# Side-chain chemistry in a minibinder for a colicin D immunity domain protein

The target is a protein from Actinomycetes that contains a colicin D immunity protein domain, and the sequence used here may be just one domain of it. The binding site is a stretch of helical surface together with neighbouring loop residues. The binder is a 63-residue minibinder with two helices.

Target sequence: MNTQKPQDRAWSAPSEVTPGTGVAWQLRFMNDLTNGQMSGPEFARAWLSARRRVLDGNERVRENFERILYDVFYLLDDYVIDPALRGPDDITDEQLVDRVRDCLERLRGLERK

Starting binder sequence: MEKEYSKRELKDFLPRLKKKLEKVIKDFEKIVEKGEATEEDIERFIKAVYETTKKHVSNFLAQ

Here is the predicted structure of the unmutated complex.
């Protein structure tokens, strides 16, 4: 069931997400990162800030959607925002982009079937 | 004027830092279990604790 109403059901796919919500911003920032419109540090700050809005607003997505967003969160939990503090074992911005691109592909997979 | 952080932010930050530090401690415990911890091993442990804390705090403050 697709609707533009305030959230009375958990969203199952990106196309169902209401514009202006925290989840909508998280999806936008993921695209901006992989399209080269945001740096890794900018993305990490913005995406995590949007996550706080998701939690504060009690925004809900279905389990397979939520799992993908959790994977981004845990990726960012290990990502060192300040490049000057990174060591050789820390992920690079290129690795961050690659991992987020994979998550976007998984999210696109939710739109069908 | 000093910035204040919400209870929600601190409840999220501290357990995640604790978990990361527990891994650092556990890795050092494995060296101690072998019965030999050199000065170099101890210095690496201290550095790991410092760097882990600094990275996680820096991320928190950058948000």
């Amino acid at each position: 069931m697709n609707t533009q109403k305030p959230q009375d059901r958990a969203w199952s796919a990106p196309s169902e997400v209401t514009p202006g919500t925290g989840v909508a911003w998280q999806l936008r920032f993921m695209n901006d990162l992989t399209n080269g419109q945001m740096s890794g540090p900018e993305f990490a700050r913005a995406w995590l800030s949007a996550r706080r809005r998701v939690l504060d607003g009690n925004e809900r997505v279905r389990e397979n959607f939520e799992r993908i967003l959790y994977d981004v969160f845990y990726l960012l939990d290990d990502y060192v925002i300040d490049p000057a503090l990174r060591g050789p074992d820390d992920i690079t911005d290129e690795q961050l982009v690659d991992r987020v691109r994979d998550c976007l592909e998984r999210l696109r997979g939710l739109e069908r079937k | 004027m000093e910035k204040e952080y919400s209870k929600r932010e601190l409840k999220d930050f501290l357990p995640r830092l604790k978990k990361k530090l527990e891994k650092v401690i556990k890795d050092f415990e494995k060296i101690v279990e072998k019965g030999e911890a050199t000065e170099e091993d101890i210095e690496r442990f201290i550095k790991a604790v410092y760097e882990t804390t600094k990275k996680h705090v820096s991320n928190f403050l950058a948000q």

All structures and binding outcomes here are computed, not measured.

One side of the target site is basic (R45, R51, R52), and another is acidic (D77, D78, D82, D90). Nonpolar surface comes from L48, L55, F73, Y74, V80, I81 and L85. Every mutation is made in the binder, and each variant is built from and compared with the incumbent, the best design so far.

## D to Q at position 12, K to Y at 54, K to L at 55

The model predicts greatly impaired binding for these three mutations. Binder D12, in the first helix, has no stable contact to lose. In the second helix, K54 rests against target L85, while K55 lies on target V80 and forms a salt bridge with D90. Leucine can offer nonpolar contact but cannot pair with a charge, which may contribute to the loss. The variant cannot be placed reliably on the target, so its new contacts are unknown.

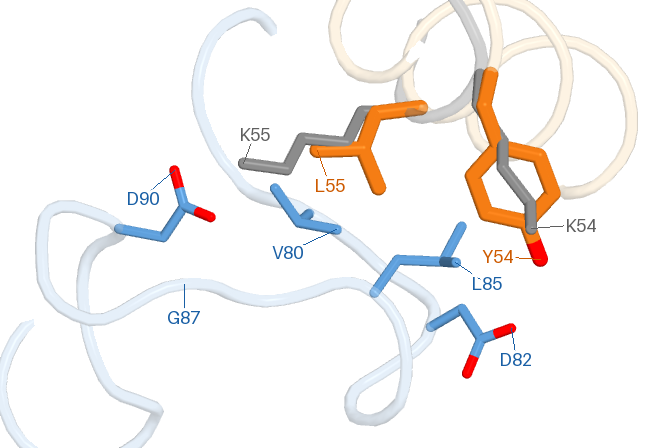
The mutations at 54 and 55, overlaid on the incumbent's pose near target V80, L85 and D90, with old side chains gray, new ones orange and target residues blue. Each close-up shows one of several predicted models, with close polar atoms joined by dashes; some don't hold up in repeat predictions, and the text doesn't count them.

## K to L at position 54, H to S at 56, N to I at 59

Versus the incumbent, this variant is predicted to be the weaker binder. Binder H56 only grazes target D77, but N59 contacts target I81 and hydrogen bonds to the backbone of Y79 and I81. Isoleucine has no amide to make those bonds. That is a plausible cost, although K54 changes too and no dependable pose emerges.

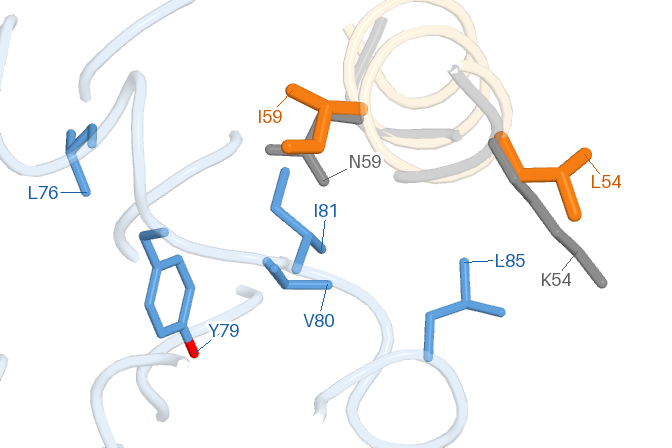
N to I at position 59 and K to L at 54, overlaid on the incumbent's pose beside target Y79, I81 and L85.

## Q to W at position 63

With Q to W at position 63, predicted affinity decreases. Q63, the binder's last residue, hydrogen bonds to target R52. The bulky indole may be unable to replace that interaction, but the modelled complex is too uncertain to tell.

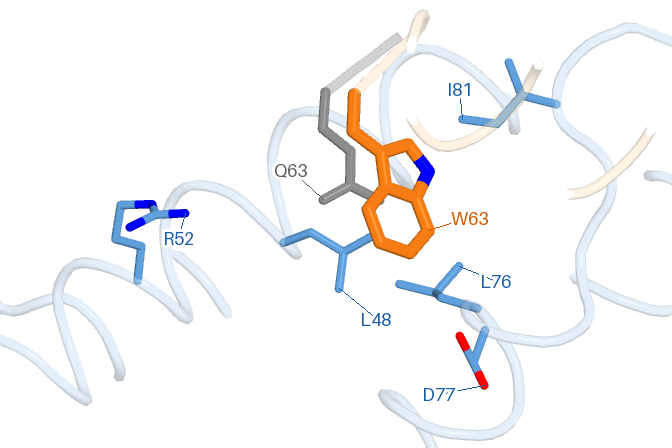
Q to W at position 63, with target L48, R52 and I81.

## D to F at position 12, K to L at 20, K to L at 55

These mutations sharply weaken predicted affinity, and the variant has no well-defined placement. Binder K20, in the first helix, forms salt bridges with target D77 and D78 and hydrogen bonds to the D77 backbone. Replacing both it and K55 removes two positive charges that face acidic residues, a likely penalty that cannot be separated from the change at 12.

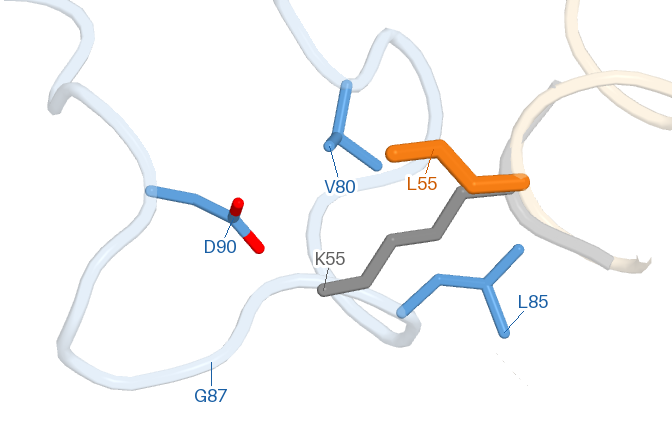
K to L at position 55, overlaid on the incumbent's pose near target V80, L85 and D90.

## K to Y at position 20, K to E at 54, A to E at 62

After these mutations, the binder is predicted to bind far more loosely. It gives up the K20 salt bridges and gains acids at 54, beside target L85, and at 62, where alanine lightly touches target R45 and I81. Carboxylates generally suit nonpolar neighbours poorly, but without a trustworthy pose any of the three could be responsible.

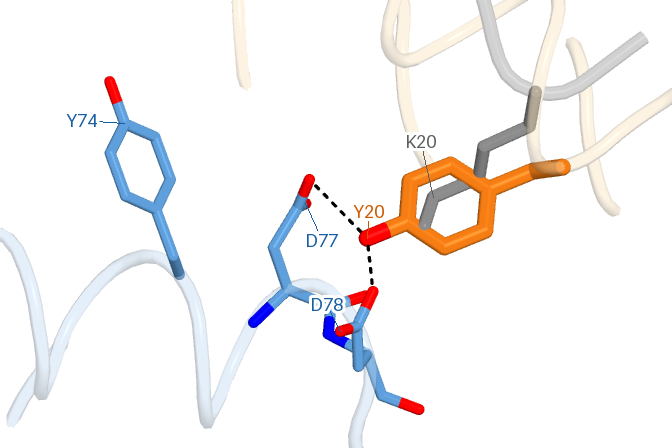
K to Y at position 20, with target Y74, D77 and D78.

## I to E at position 46

I to E at position 46 is predicted to improve binding. Neither residue at this second-helix position makes a lasting target contact, so the effect appears indirect. Elsewhere, binder R16 gains contact with target Y74, perhaps through a small shift in how the helices sit. This variant becomes the incumbent.

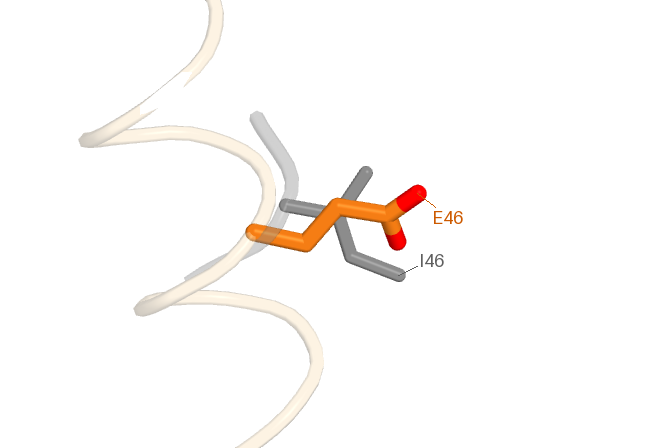
I to E at position 46, with no target residue near enough to draw.

## K to Y at position 20

For K to Y at position 20 alone, the model predicts severely impaired binding and finds no reliable pose. Tyrosine cannot reproduce the lysine's salt bridge with target D77, and the backbone hydrogen bond is also at risk. Because nothing else changes, this variant shows that position 20 matters in its own right.

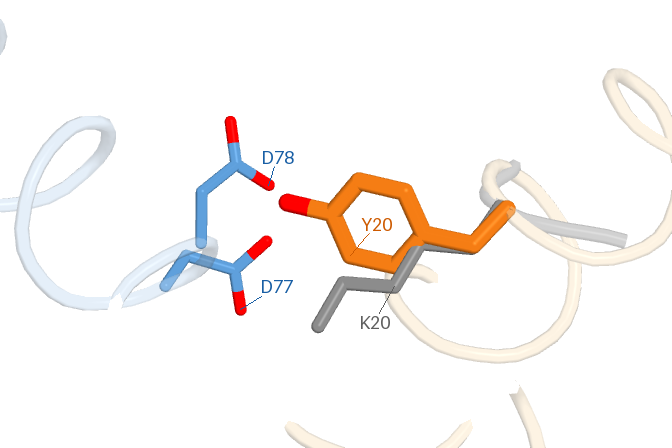
K to Y at position 20, overlaid on the incumbent's pose beside target D77 and D78.

## D to E at position 12, P to S at 15, H to Q at 56

Versus the incumbent, this variant is expected to be an equally good binder. In the incumbent, D12 now forms a salt bridge with target R51 and touches F73; E12 keeps only the salt bridge. Position 15 stays off the target, and Q56 grazes target D77 as histidine does. Binder E9 gains a salt bridge with target R52 and binder R8 reaches L55, without net benefit. The incumbent stays.

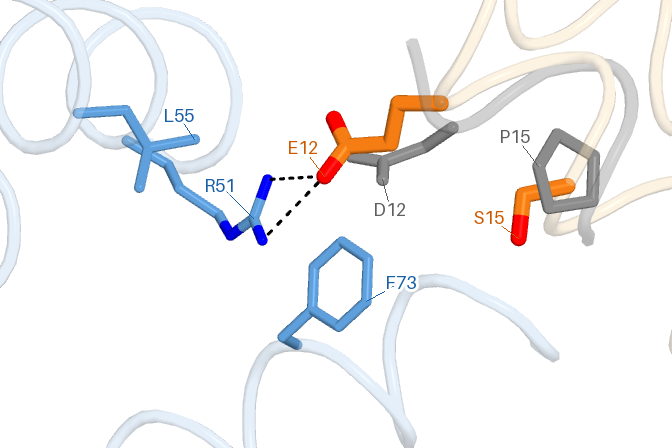
D to E at position 12 and P to S at 15, with target R51, L55 and F73.

## E to D at position 9, P to S at 15, I to V at 31

With these three first-helix mutations, predicted affinity increases. Binder E9 has no settled contact in the incumbent, whereas D9 lies against target R52 and pairs with its charge. Meanwhile, binder D12 loses its salt bridge with target R51. Positions 15 and 31 stay off the target, though removing a proline may steady the helix. No single mutation can take the credit, and all three carry forward.

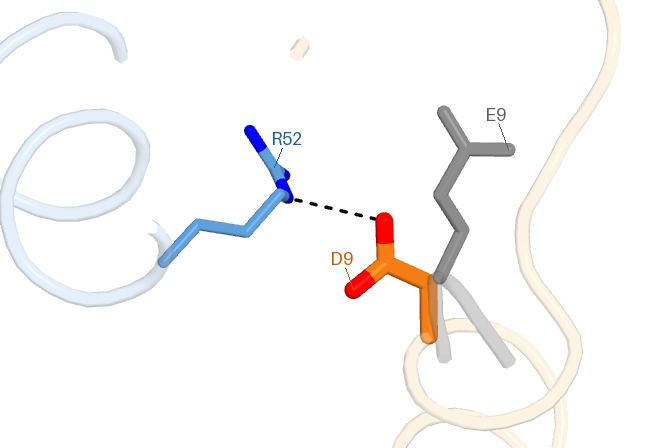
E to D at position 9, beside target R52.

## K to M at position 54, A to L at 62, Q to D at 63

These mutations greatly weaken predicted affinity, leaving the pose unresolved. In the incumbent, K54, A62 and Q63 contact target L85, I81 and L48, respectively. Leucine may crowd the space that alanine fills, and the short, charged aspartate may suit L48 poorly, despite the target arginines nearby.

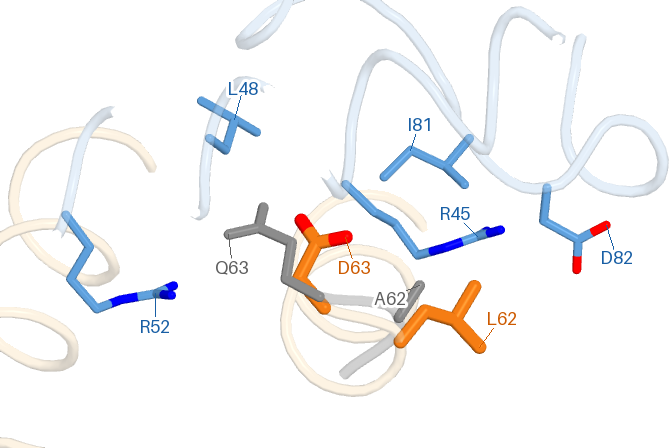
Q to D at position 63 and A to L at 62, overlaid on the incumbent's pose near target L48, R52 and I81.

## D to E at position 12, R to L at 16, T to V at 53

After these mutations, the binder is predicted to bind more tightly. The longer E12 restores the salt bridge with target R51 and touches F73. L16 keeps the arginine's contacts with target F73 and D77 but gives up its salt bridge to D77, suggesting that nonpolar contact is enough here. Position 53 stays off the target. The gain comes even though binder D9 loses its salt bridge and K20 loses some contact with D77. The three mutations enter the incumbent together, with their separate contributions unknown.

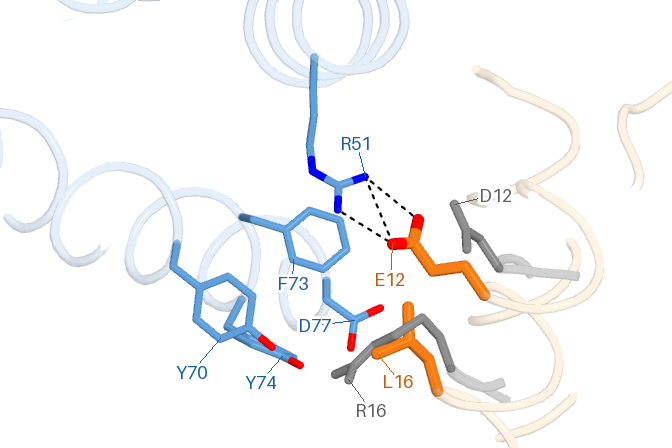
R to L at position 16 and D to E at 12, with target R51, F73 and D77.

## E to D at position 12, K to R at 20, S to E at 58

This combination is predicted to impair binding severely, and its pose is uncertain. The shorter D12 may lose its hold on target R51. Arginine keeps the charge at 20 but changes the hydrogen-bonding geometry, while E58 puts an acid where serine skims target D82 and L85. Each is a possible cause.

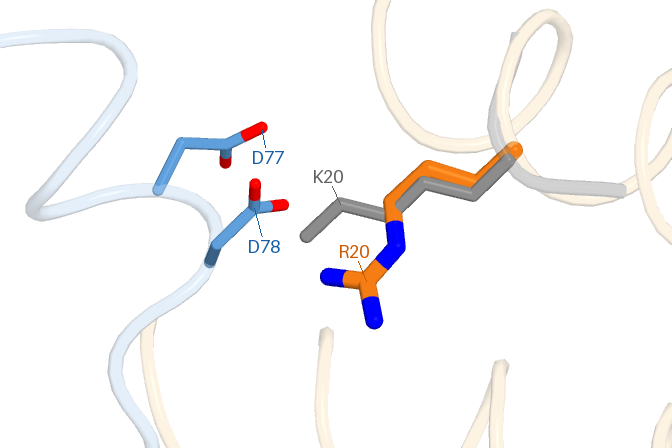
K to R at position 20, overlaid on the incumbent's pose beside target D77 and D78.

## E to V at position 4

The model predicts essentially unaltered binding for E to V at position 4. Neither side chain in this loop near the binder's N-terminus engages the target, consistent with a tolerant position. The mutation is not kept.

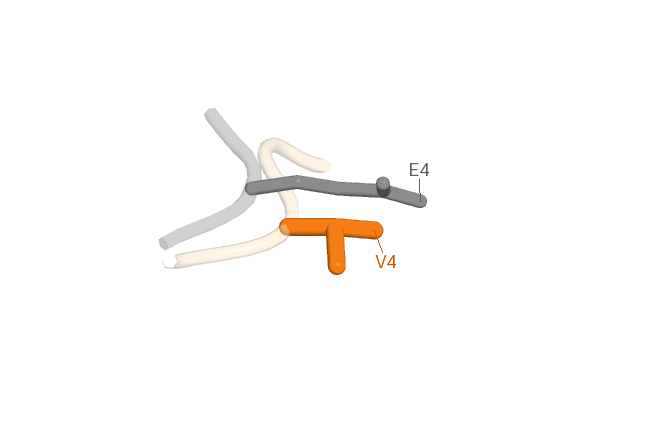
E to V at position 4, with no target residue close enough to show.

## D to E at position 9, K to R at 19, Q to Y at 63

Versus the incumbent, this variant is predicted to bind about equally well. E9 forms a salt bridge with target R52, and position 19 trades a glancing contact with target Y74 for one with D77. Y63 spreads across target R45, L48 and R52, with a backbone hydrogen bond to R52, and binder A62 also reaches R45. More contacts need not mean better predicted binding, and the incumbent stays.

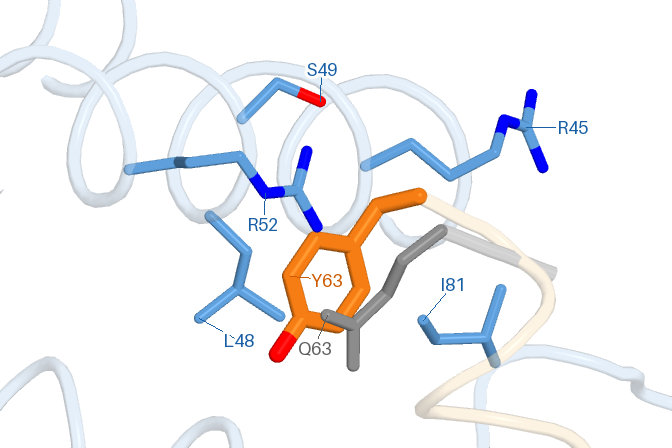
Q to Y at position 63, with target R45, L48 and R52.

## L to H at position 16

With L to H at position 16, predicted affinity decreases. Histidine retains contact with target F73 and D77, adds Y74 and hydrogen bonds to D77. These additions do not explain the loss; possibly the polar ring fits this partly aromatic surface less well than leucine.

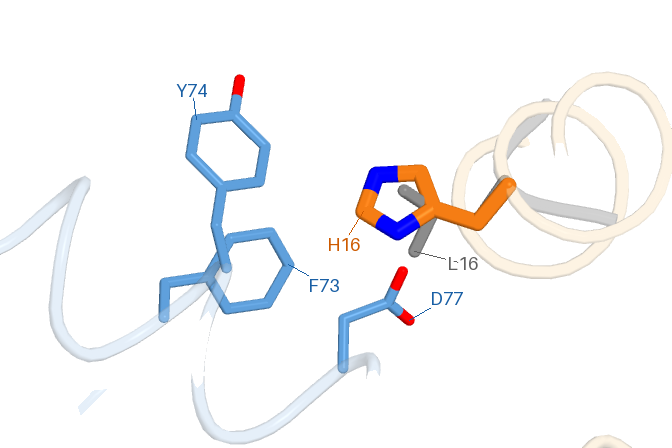
L to H at position 16, with target F73, Y74 and D77.

## K to E at position 20

K to E at position 20 drastically weakens predicted affinity. The salt bridge and backbone hydrogen bond to target D77 disappear, and a negative charge now sits close to D77 and D78. Repulsion probably compounds the loss of the lysine's interactions.

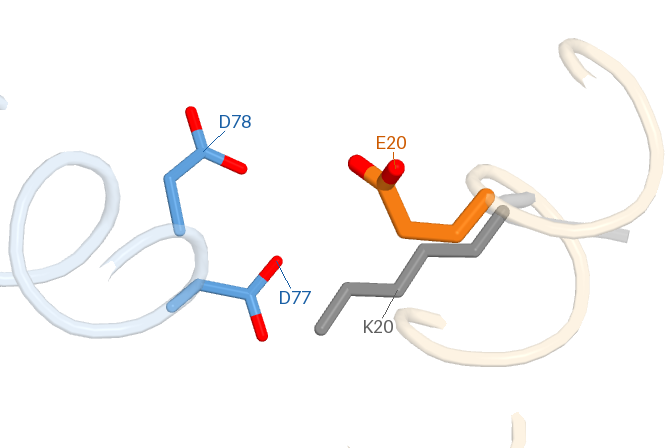
K to E at position 20, facing target D77 and D78.

## L to F at position 16, E to Q at 51, H to Q at 56

After these mutations, the binder is expected to bind more loosely. F16 touches target Y74 as well as F73 and D77, and binder K20 gains a salt bridge with target D78. Binder position 51 stays off the target, and 56 still only brushes D77. The contacts offer no clear explanation, though the result resembles that for histidine and hints that rings suit position 16 poorly.

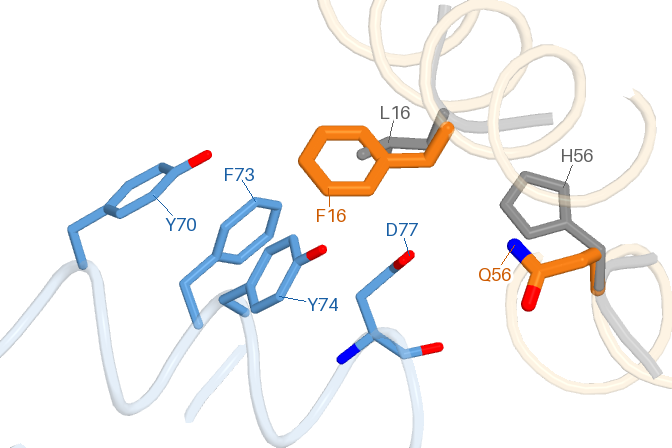
L to F at position 16 and H to Q at 56, with target F73, Y74 and D77.

## R to Q at position 8, L to H at 16, K to L at 19

This combination is predicted to impair binding by a wide margin. Binder R8 lies against target L55 and forms a salt bridge with D56; Q8 does neither. H16 again hydrogen bonds to target D77, and L19 loses a faint contact with Y74. The drop exceeds that for histidine alone, making the loss of R8 a likely, though not isolated, contributor.

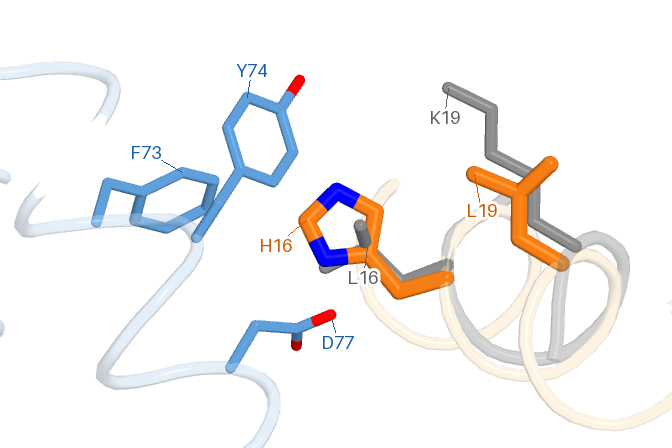
L to H at position 16 and K to L at 19, with target F73, Y74 and D77.

## The resulting design

The best design overall is the incumbent formed by the mutations at 12, 16 and 53. Relative to the start, it carries D9, E12, S15, L16, V31, E46 and V53. It is predicted to bind far better than the starting design, with a confidently modelled interface.

Final binder sequence: MEKEYSKRDLKEFLSLLKKKLEKVIKDFEKVVEKGEATEEDIERFEKAVYETVKKHVSNFLAQ

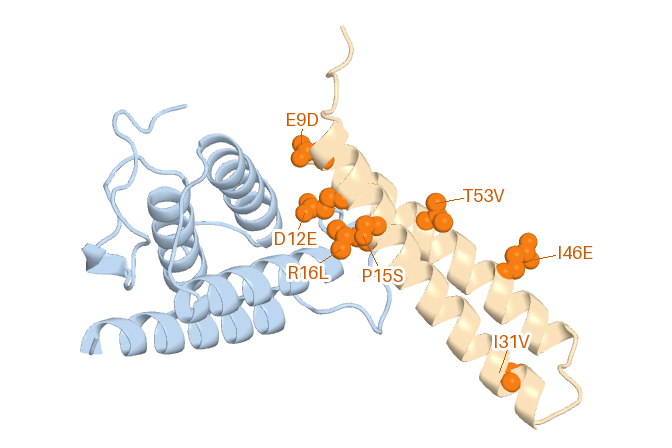
The whole final complex, with the target pale blue, the binder pale orange and side chains that differ from the start as orange spheres.

## What this target wants from a binder

Along the binder's first helix, the predictions favor charges matched to the target: R8 opposite D56, E12 opposite R51 and, most clearly, K20 opposite D77. At 16, they favor leucine against target F73 and D77 over histidine and possibly phenylalanine.

Along the second helix, they favor keeping K54 against target L85, K55 across V80 and L85 to D90, an amide at 59 for the backbone of Y79 and I81, and a small A62 against I81. These positions change only in combinations, so their individual importance is less certain. At the tip, Q63 meets target L48 and R52, and tyrosine appears tolerable in its place.

The predictions argue against an acid or tyrosine at 20, tryptophan at 63, and swapping charge-paired lysines for nonpolar residues. They also favor E46, which makes no lasting target contact, so positions outside the interface deserve attention too.